# Fitting an Antibody to the Mixed Surface of a Bacterial Dodecin Domain

How does an antibody hold a surface that changes character every few residues? The target here is a dodecin domain-containing protein from bacteria. The site offers a helix carrying acids, bases and asparagines, a short loop with a proline and an isoleucine, and a strand that exposes both backbone and charged side chains. A binder has to answer charge in one place, greasy surface in another and bare backbone in a third, all with one set of loops.

Everything below is computed: a structure prediction model's score for the interface, not a laboratory assay, decides how each edit is judged, and the structures are modelled too. Whether any of these antibodies binds in reality is unknown.

Target sequence: MPVERVTRVKGSSPISFQDALEEGLNRANKTLRGITQMDVLTQKARVQQGQIKEYVVEVDITFILEE

Starting antibody, heavy then light variable domain: VH: QVQLQQPGAEVVKPGASVRLSCKASGYDFALVDMNWVKQRPGQGLEWIGNIYPKTGKTNHNEKFKSKATLTADTSSSTAYMQLSSLTSDDSAVYYCARSAVSSRLAVYWGQGTTLTVSS VL: DVQMTQSPASLSVSVGETVTITCRASENINKNLAWYQQKQGKSPQLLVYAASKLVAGVPSRFSGSGSGTQYSLKINSLQSEDFGSYYCQHTYKYPLTFGSGTKLEIK

Here is the predicted structure of the unmutated complex.
Amino acid sequence: MPVERVTRVKGSSPISFQDALEEGLNRANKTLRGITQMDVLTQKARVQQGQIKEYVVEVDITFILEE
Amino acid sequence: QVQLQQPGAEVVKPGASVRLSCKASGYDFALVDMNWVKQRPGQGLEWIGNIYPKTGKTNHNEKFKSKATLTADTSSSTAYMQLSSLTSDDSAVYYCARSAVSSRLAVYWGQGTTLTVSS
Amino acid sequence: DVQMTQSPASLSVSVGETVTITCRASENINKNLAWYQQKQGKSPQLLVYAASKLVAGVPSRFSGSGSGTQYSLKINSLQSEDFGSYYCQHTYKYPLTFGSGTKLEIK
Repeated sequence: MPVERVTRVKGSSPISFQDALEEGLNRANKTLRGITQMDVLTQKARVQQGQIKEYVVEVDITFILEE
Repeated sequence: QVQLQQPGAEVVKPGASVRLSCKASGYDFALVDMNWVKQRPGQGLEWIGNIYPKTGKTNHNEKFKSKATLTADTSSSTAYMQLSSLTSDDSAVYYCARSAVSSRLAVYWGQGTTLTVSS
Repeated sequence: DVQMTQSPASLSVSVGETVTITCRASENINKNLAWYQQKQGKSPQLLVYAASKLVAGVPSRFSGSGSGTQYSLKINSLQSEDFGSYYCQHTYKYPLTFGSGTKLEIK
């Protein structure tokens, strides 16, 4: 059975929460291999002066470690 | 976060070639399309083409297919555009612009390189 | 190739006015239409995608609409920071062509 680990990342986007999730996965792919799952922990919109400035998702990413 | 860094200016002679650079950071450069856009002084935006850095696959506006060669170096996270046989019509600002991860939208833009072909 | 016909080429207007900019595509682009704002001396910035969805941080006085081949960008109650150039771009198929642009100038 391969060993799995979890790490927490945030993705952000000026477009949408869906794009923020995909940005987070893209960033994680730069440093991790074997990503199998993302658990969305939070979805937050940053607001300034009555306007949404950014969509942010916080996710736990599960990935495979094999020795 | 996502940043695209371009040199501010390049000056070259007519007939020469130039290679413009766009250094990316804050994301997995290999897995997202990079676009190039031309804007002559006082004129509109023209889409030149794009490249998917992992495979080197490109798409071009036919107008620029013989003028512009798009390449990418994934080890340095840098996209390049080589412009050949330069004329005064090539004097312009050239932007690199990264697409969204899952769409063709140009979301993140460099500050542009002003190319001057001889004065 | 999809051709984008943008109008008007320029507008001279006062703060507080409402403006409408239009783009026509040479074929159905199924709402794959973006709008960009470019202020003098700056890089373009994405304002609207999917014809009508506002990018975060874009004021609600901006709205996009349209379907098929006809699209528009409306700016209600124009503010001084809204002057600059506006471009549509389709994302339907390659090449991803821009409209010719609309320069919005203070009257």

Binder residues carry the prefix H: or L: and are counted sequentially along each chain; target residues have no prefix. In the starting model, H:R98 forms a salt bridge with the target's E23, while H:V101 and H:S102 pack on the same helix. The light chain covers the loop at P14 and I15 and pairs backbone to backbone with P14 and I52. This antibody is the first reference, and each candidate is one edit to the current reference.

## H:D28N

What happens when an acid beside a lysine loses its charge? H:D28 sits in CDR-H1, where its backbone hydrogen-bonds to the target's N26 and the residue packs on N26 and K30. The edit to asparagine keeps nearly the same size but removes the negative charge.

Prediction: the candidate is predicted to leave binding about unchanged, so the reference stays. H:N28 keeps the backbone hydrogen bond and the packing on N26 and K30, although H:V107, in CDR-H3, no longer packs on P14. The acid's charge probably contributes little here, despite the nearby lysine.

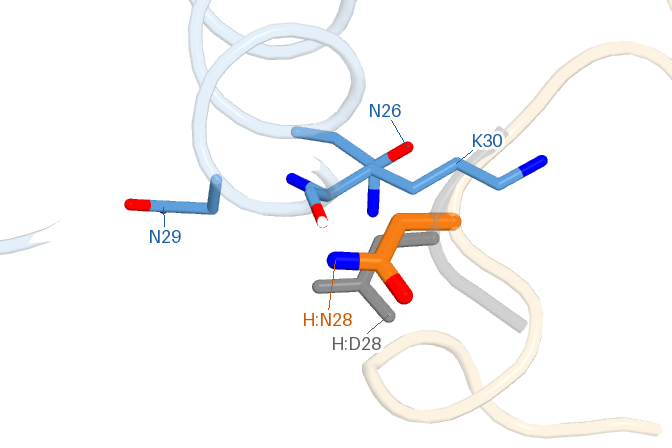
Close-up of H:D28N with target residues N26, N29 and K30; the old side chain is gray, the new one orange and the target's residues blue. Throughout, dashed lines are the polar contacts of just the one model drawn; the text counts only contacts that most of the models share.

## H:V101Y

Can a large aromatic replace a compact side chain against the helix? H:V101, in CDR-H3, packs on the target's E22, E23 and N26. The edit to tyrosine adds a ring and a hydroxyl.

Prediction: this edit is predicted to impair binding, and the reference is kept. The model does not place H:Y101 with confidence, so its new contacts cannot be described. Tyrosine's much greater size is a likely reason, if the space beside the helix suits valine.

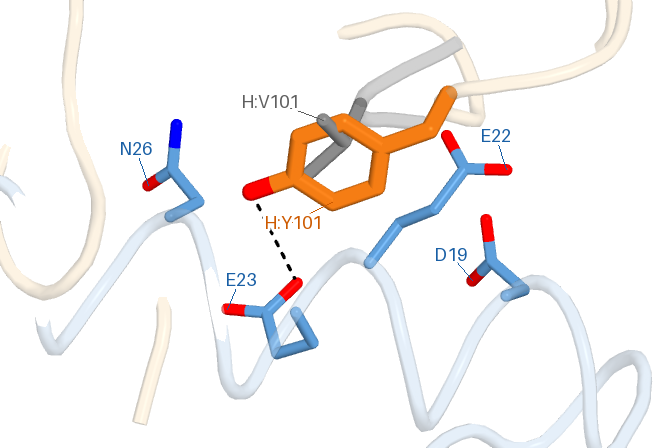
Close-up of H:V101Y with target residues D19, E22, E23 and N26.

## H:Y108F

How much can one hydroxyl matter? H:Y108, near the end of CDR-H3, makes only light contact with the target's S12, P14 and E23. The edit to phenylalanine keeps the ring and drops the hydroxyl.

Prediction: binding is predicted to diminish, and the reference does not change. The position of H:F108 is uncertain in the model. Since the hydroxyl is the only thing removed, its polarity may be useful here, but the sparse contacts do not show how.

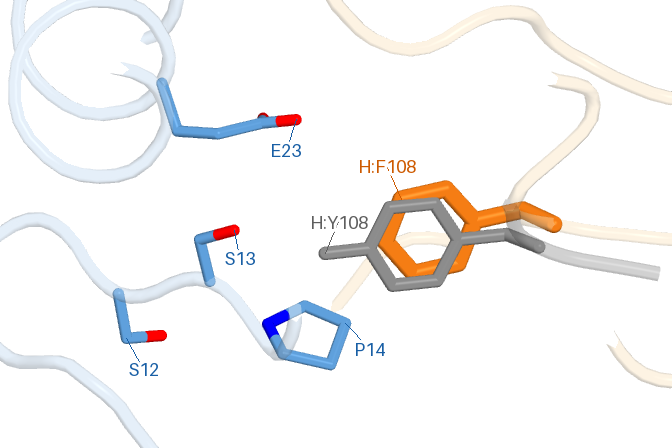
Close-up of H:Y108F with target residues S12, S13, P14 and E23.

## H:Y108D

Would a small acid serve at the same place? The reference still has H:Y108, lightly touching S12, P14 and E23. The edit to aspartate exchanges the aromatic ring for a short, negatively charged side chain.

Prediction: the candidate is predicted to impair binding, so H:Y108 remains. The model gives no dependable placement for H:D108. Loss of the ring and a negative charge near the target's own acid, E23, are both plausible causes, and this edit cannot separate them.

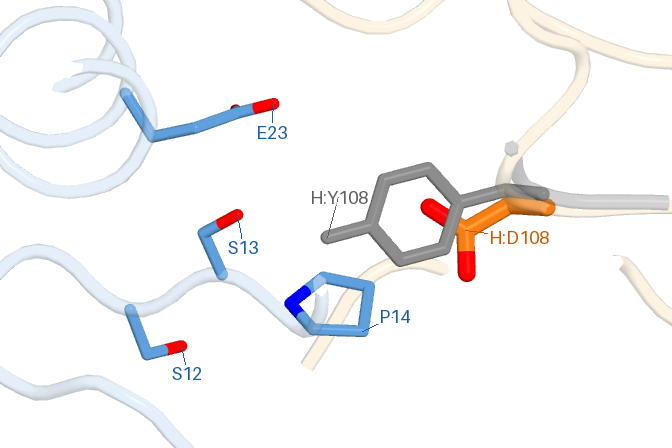
Close-up of H:Y108D with target residues S12, S13, P14 and E23.

## H:Y108R

If an acid is one test of this position, what about a base? H:Y108 again starts with its slight contacts to S12, P14 and E23. The edit to arginine brings a long, positively charged side chain close to the target's glutamate.

Prediction: it, too, is predicted to diminish binding, and the reference stands. H:R108 is not confidently positioned, so no salt bridge to E23 can be claimed. Opposite charge nearby is evidently not enough in the model; like the other two replacements, arginine lacks tyrosine's pairing of ring and hydroxyl.

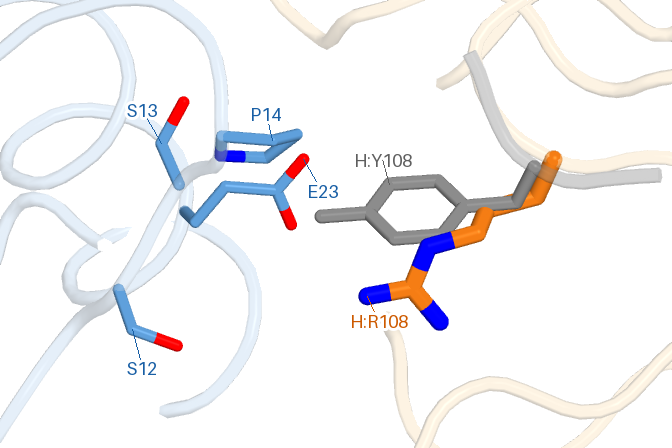
Close-up of H:Y108R with target residues S12, S13, P14 and E23.

## L:A56Y

Is there room for a large ring where the light chain meets the strand? L:A56, in CDR-L2, shares a backbone-to-backbone hydrogen bond with P14 and packs on the target's P14, I52, K53 and Y55. The edit to tyrosine replaces a single methyl group with a bulky aromatic.

Prediction: this edit is predicted to impair binding strongly; the reference is unchanged. L:Y56 has no reliable placement. Alanine is already surrounded by target residues, so the likely problem is size.

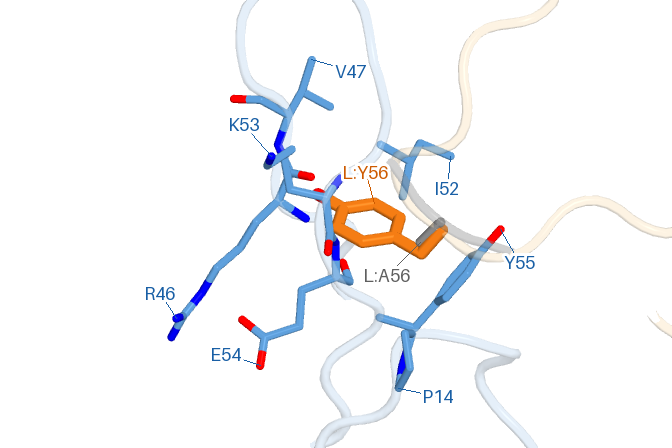
Close-up of L:A56Y, the variant laid onto the earlier design's pose, with target residues P14, R46, V47, I52, K53, E54 and Y55.

## H:G26P

What does a stiffer backbone do at the start of CDR-H1? H:G26 has no side chain and just brushes the target's R27. The edit to proline puts the least flexible residue where the most flexible one was.

Prediction: the candidate is predicted to improve binding, and it becomes the new reference, carrying H:P26 forward. The backbone of H:P26 now hydrogen-bonds to R27 and K30. Proline's restricted backbone may help hold the loop in a shape that suits these contacts.

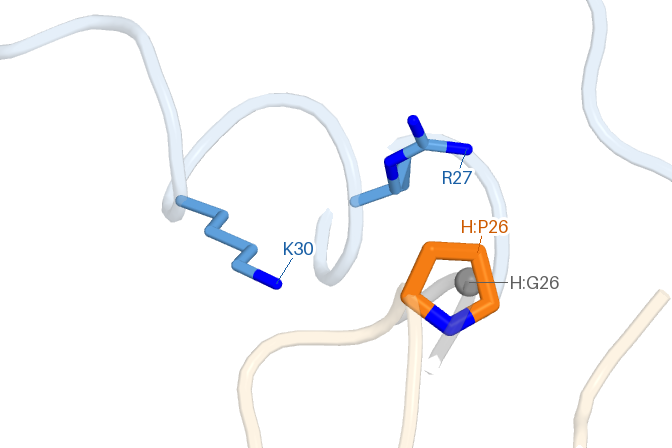
Close-up of H:G26P with target residues R27 and K30.

## H:D28L

With H:P26 in place, does H:28 prefer grease to charge? H:D28 still makes its backbone hydrogen bond to N26 and packs on N26 and K30. The edit to leucine substitutes a larger, wholly nonpolar side chain.

Prediction: binding is predicted to stay about level, and the reference keeps H:D28. H:L28 retains the hydrogen bond and the earlier packing, and also reaches N29. The extra contact brings no predicted gain, perhaps because a greasy side chain has little to offer the polar N26, N29 and K30.

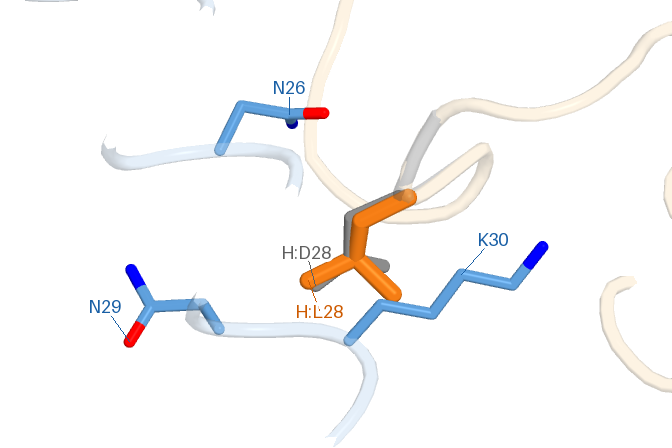
Close-up of H:D28L with target residues N26, N29 and K30.

## H:Y27K

Can the next residue along carry a positive charge? H:Y27, in CDR-H1, lies lightly against the target's N26, R27 and K30. The edit to lysine exchanges an aromatic ring for a flexible, charged chain.

Prediction: the edit is predicted to diminish binding greatly, so H:Y27 is retained. The model cannot settle where H:K27 goes. Repulsion is a reasonable inference, because the target's R27 and K30 are positively charged as well.

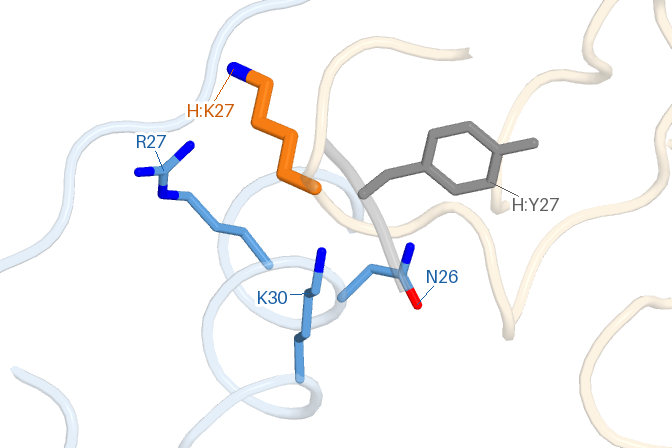
Close-up of H:Y27K with target residues N26, R27 and K30.

## H:D28Q

What if H:28 is neutral, polar and a little longer? The reference has H:D28, with its backbone hydrogen bond to N26 and packing on N26 and K30. The edit to glutamine removes the charge but keeps a polar end.

Prediction: this candidate is predicted to boost binding and becomes the reference, which now holds H:P26 and H:Q28. The listed contacts of H:Q28 match those of H:D28, so they do not explain the gain. Glutamine's combination of length and polarity may suit this spot: asparagine is shorter and leucine is not polar, though asparagine was tried before H:P26 was present.

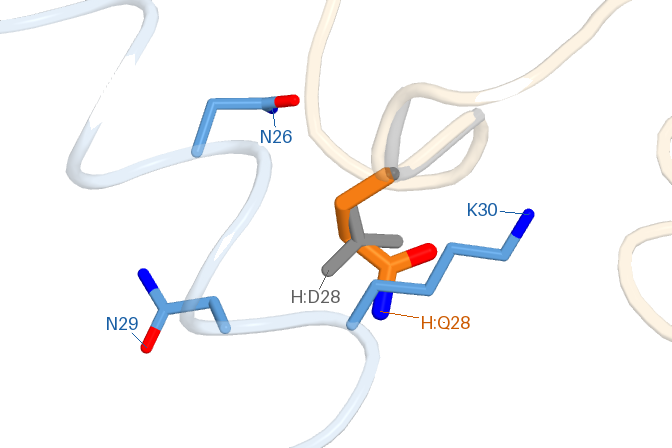
Close-up of H:D28Q with target residues N26, N29 and K30.

## H:A100R

Could a long base in CDR-H3 make use of a nearby acid? H:A100 has only faint contact with the target's D19. The edit to arginine adds length and a positive charge.

Prediction: binding is predicted to fall sharply, and the reference stays as it was. H:R100 is not placed with confidence, so any attraction to D19 remains unproven. The large increase in size over alanine probably outweighs the favorable charge.

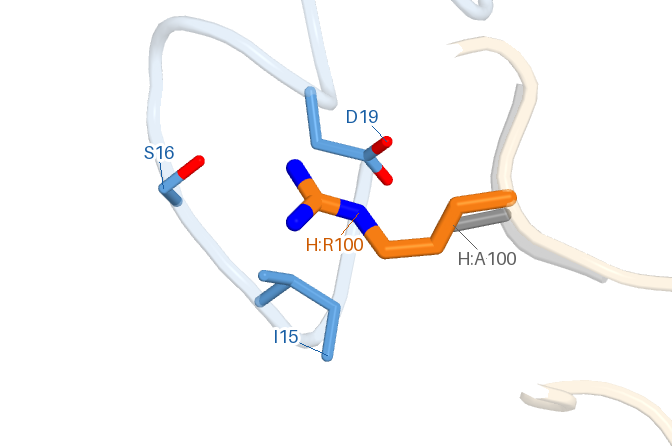
Close-up of H:A100R, the variant laid onto the earlier design's pose, with target residues I15, S16 and D19.

## L:A56T

If tyrosine is a drastic change at L:56, what does a modest one do? L:A56 still pairs with the backbone of P14 and packs on P14, I52, K53 and Y55. The edit to threonine adds a little bulk and a hydroxyl.

Prediction: the candidate is predicted to impair binding severely, leaving L:A56 in the reference. Yet L:T56 keeps the old contacts, and its side chain gains hydrogen bonds to the backbone of P14 and K53. Elsewhere, H:S102 loses a hydrogen bond to E22, and L:G57 loses its backbone pairing with I52. Even modest extra size may disturb this close fit at a cost the new bonds do not repay.

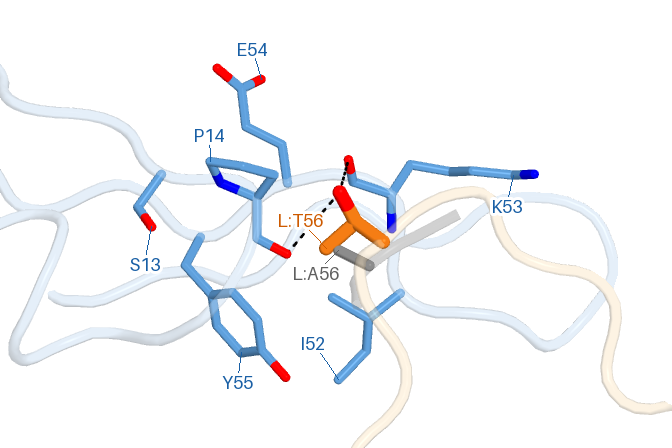
Close-up of L:A56T with target residues S13, P14, I52, K53, E54 and Y55.

## H:L31M

Does the shape of a greasy side chain matter at the edge of CDR-H1? H:L31 touches the target's N26 and N29 only slightly. The edit to methionine keeps the side chain nonpolar but makes it unbranched and more flexible.

Prediction: binding is predicted to be essentially the same, and the reference retains H:L31. H:M31 makes the same slight contacts. The two side chains are similar in size and polarity, which fits the lack of change.

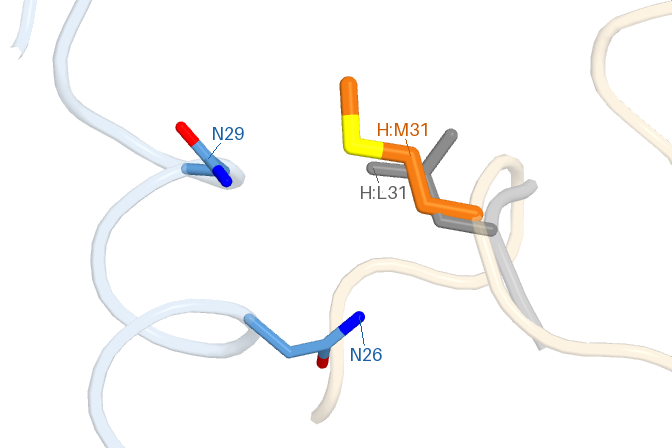
Close-up of H:L31M with target residues N26 and N29.

## L:V55I

Can a slightly larger side chain gain more from the loop? L:V55, in CDR-L2, packs on the target's P14. The edit to isoleucine adds one carbon.

Prediction: the edit is predicted to make little difference, so L:V55 stays. L:I55 packs on P14 and also reaches I15. Both side chains are compact and nonpolar, and the added contact appears too small to shift the prediction.

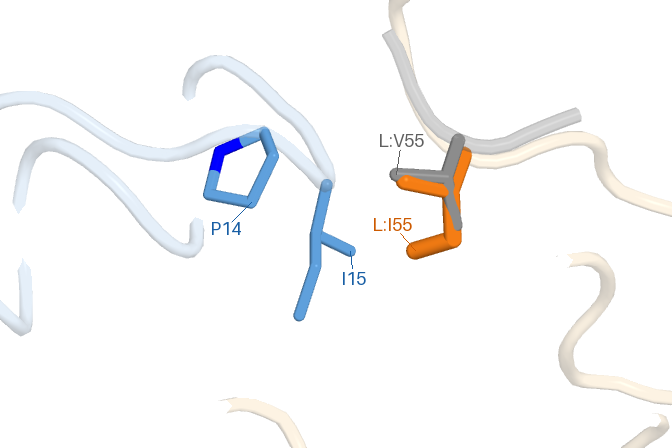
Close-up of L:V55I with target residues P14 and I15.

## H:Y27W

Is any aromatic good enough at H:27? H:Y27 rests lightly near N26, R27 and K30. The edit to tryptophan keeps aromatic character but enlarges the ring system and removes the hydroxyl.

Prediction: the candidate is predicted to diminish binding, and H:Y27 remains in the reference. H:W27 keeps the same light contacts, while H:V107 gains packing on P14. These contacts do not explain the loss; tryptophan's larger size is one possibility.

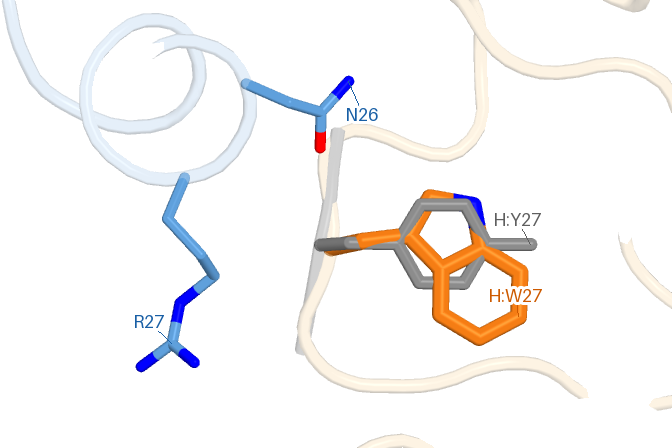
Close-up of H:Y27W with target residues N26 and R27.

## L:Y49W

Is a hydrogen bond worth more than a broader aromatic surface beside the loop? L:Y49, a framework residue, uses its side chain to hydrogen-bond to the backbone of I15 and also packs on I15. The edit to tryptophan gives a larger ring system without tyrosine's hydroxyl.

Prediction: this edit is predicted to improve binding, and the reference takes on L:W49 beside H:P26 and H:Q28. The hydrogen bond to I15 is gone, but L:W49 packs on I15 and S16, and H:V107 now packs on P14. Wider nonpolar contact with the loop is the likely gain.

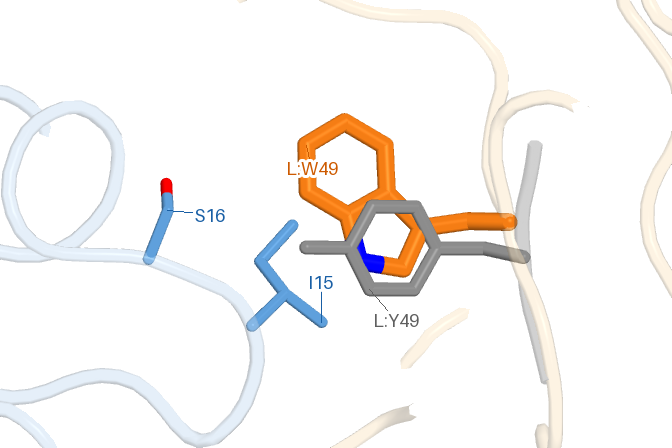
Close-up of L:Y49W with target residues I15 and S16.

## The resulting antibody

Which design comes out on top? It is the last reference, with H:G26P, H:D28Q and L:Y49W together. It is predicted to bind far better than the starting antibody, though the model is only moderately confident in its interface.

Final antibody, heavy then light variable domain: VH: QVQLQQPGAEVVKPGASVRLSCKASPYQFALVDMNWVKQRPGQGLEWIGNIYPKTGKTNHNEKFKSKATLTADTSSSTAYMQLSSLTSDDSAVYYCARSAVSSRLAVYWGQGTTLTVSS VL: DVQMTQSPASLSVSVGETVTITCRASENINKNLAWYQQKQGKSPQLLVWAASKLVAGVPSRFSGSGSGTQYSLKINSLQSEDFGSYYCQHTYKYPLTFGSGTKLEIK

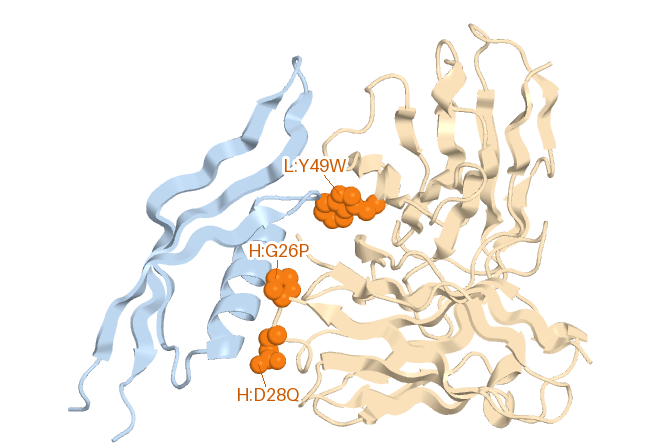
The whole final complex, with the target pale blue, the binder pale orange and the side chains that differ from the start shown as orange spheres.

## What this target wants from a binder

Which positions carry the interface? On the target's helix, H:R98 answers the acid E23 with a salt bridge, H:V101 packs on E22, E23 and N26, and H:S102 hydrogen-bonds to E22. H:R98 and H:S102 were never varied, so their importance is inferred from the model's contacts alone. At H:101 the predictions favor compact valine over tyrosine.

What suits CDR-H1? The predictions favor proline at H:26 and a neutral, polar glutamine at H:28, where asparagine and leucine merely match aspartate. They favor keeping tyrosine at H:27: lysine faces the target's own positive charges, and tryptophan also loses ground. H:31 tolerates either leucine or methionine.

What suits the loop and strand? A broad aromatic at L:49 is favored against I15 and S16, and a compact nonpolar residue at L:55 against P14. L:56 should stay small, since both larger residues tried there are predicted to be costly, even the one that gains hydrogen bonds. Its neighbor L:G57, untested, pairs with the backbone of I52.

What should a designer avoid? The predictions argue against arginine at H:100 and against replacing H:Y108 with phenylalanine, aspartate or arginine, even though both positions touch the target only lightly. A nearby opposite charge or an extra hydrogen bond is no guarantee of a gain; on this surface, fit seems to come first.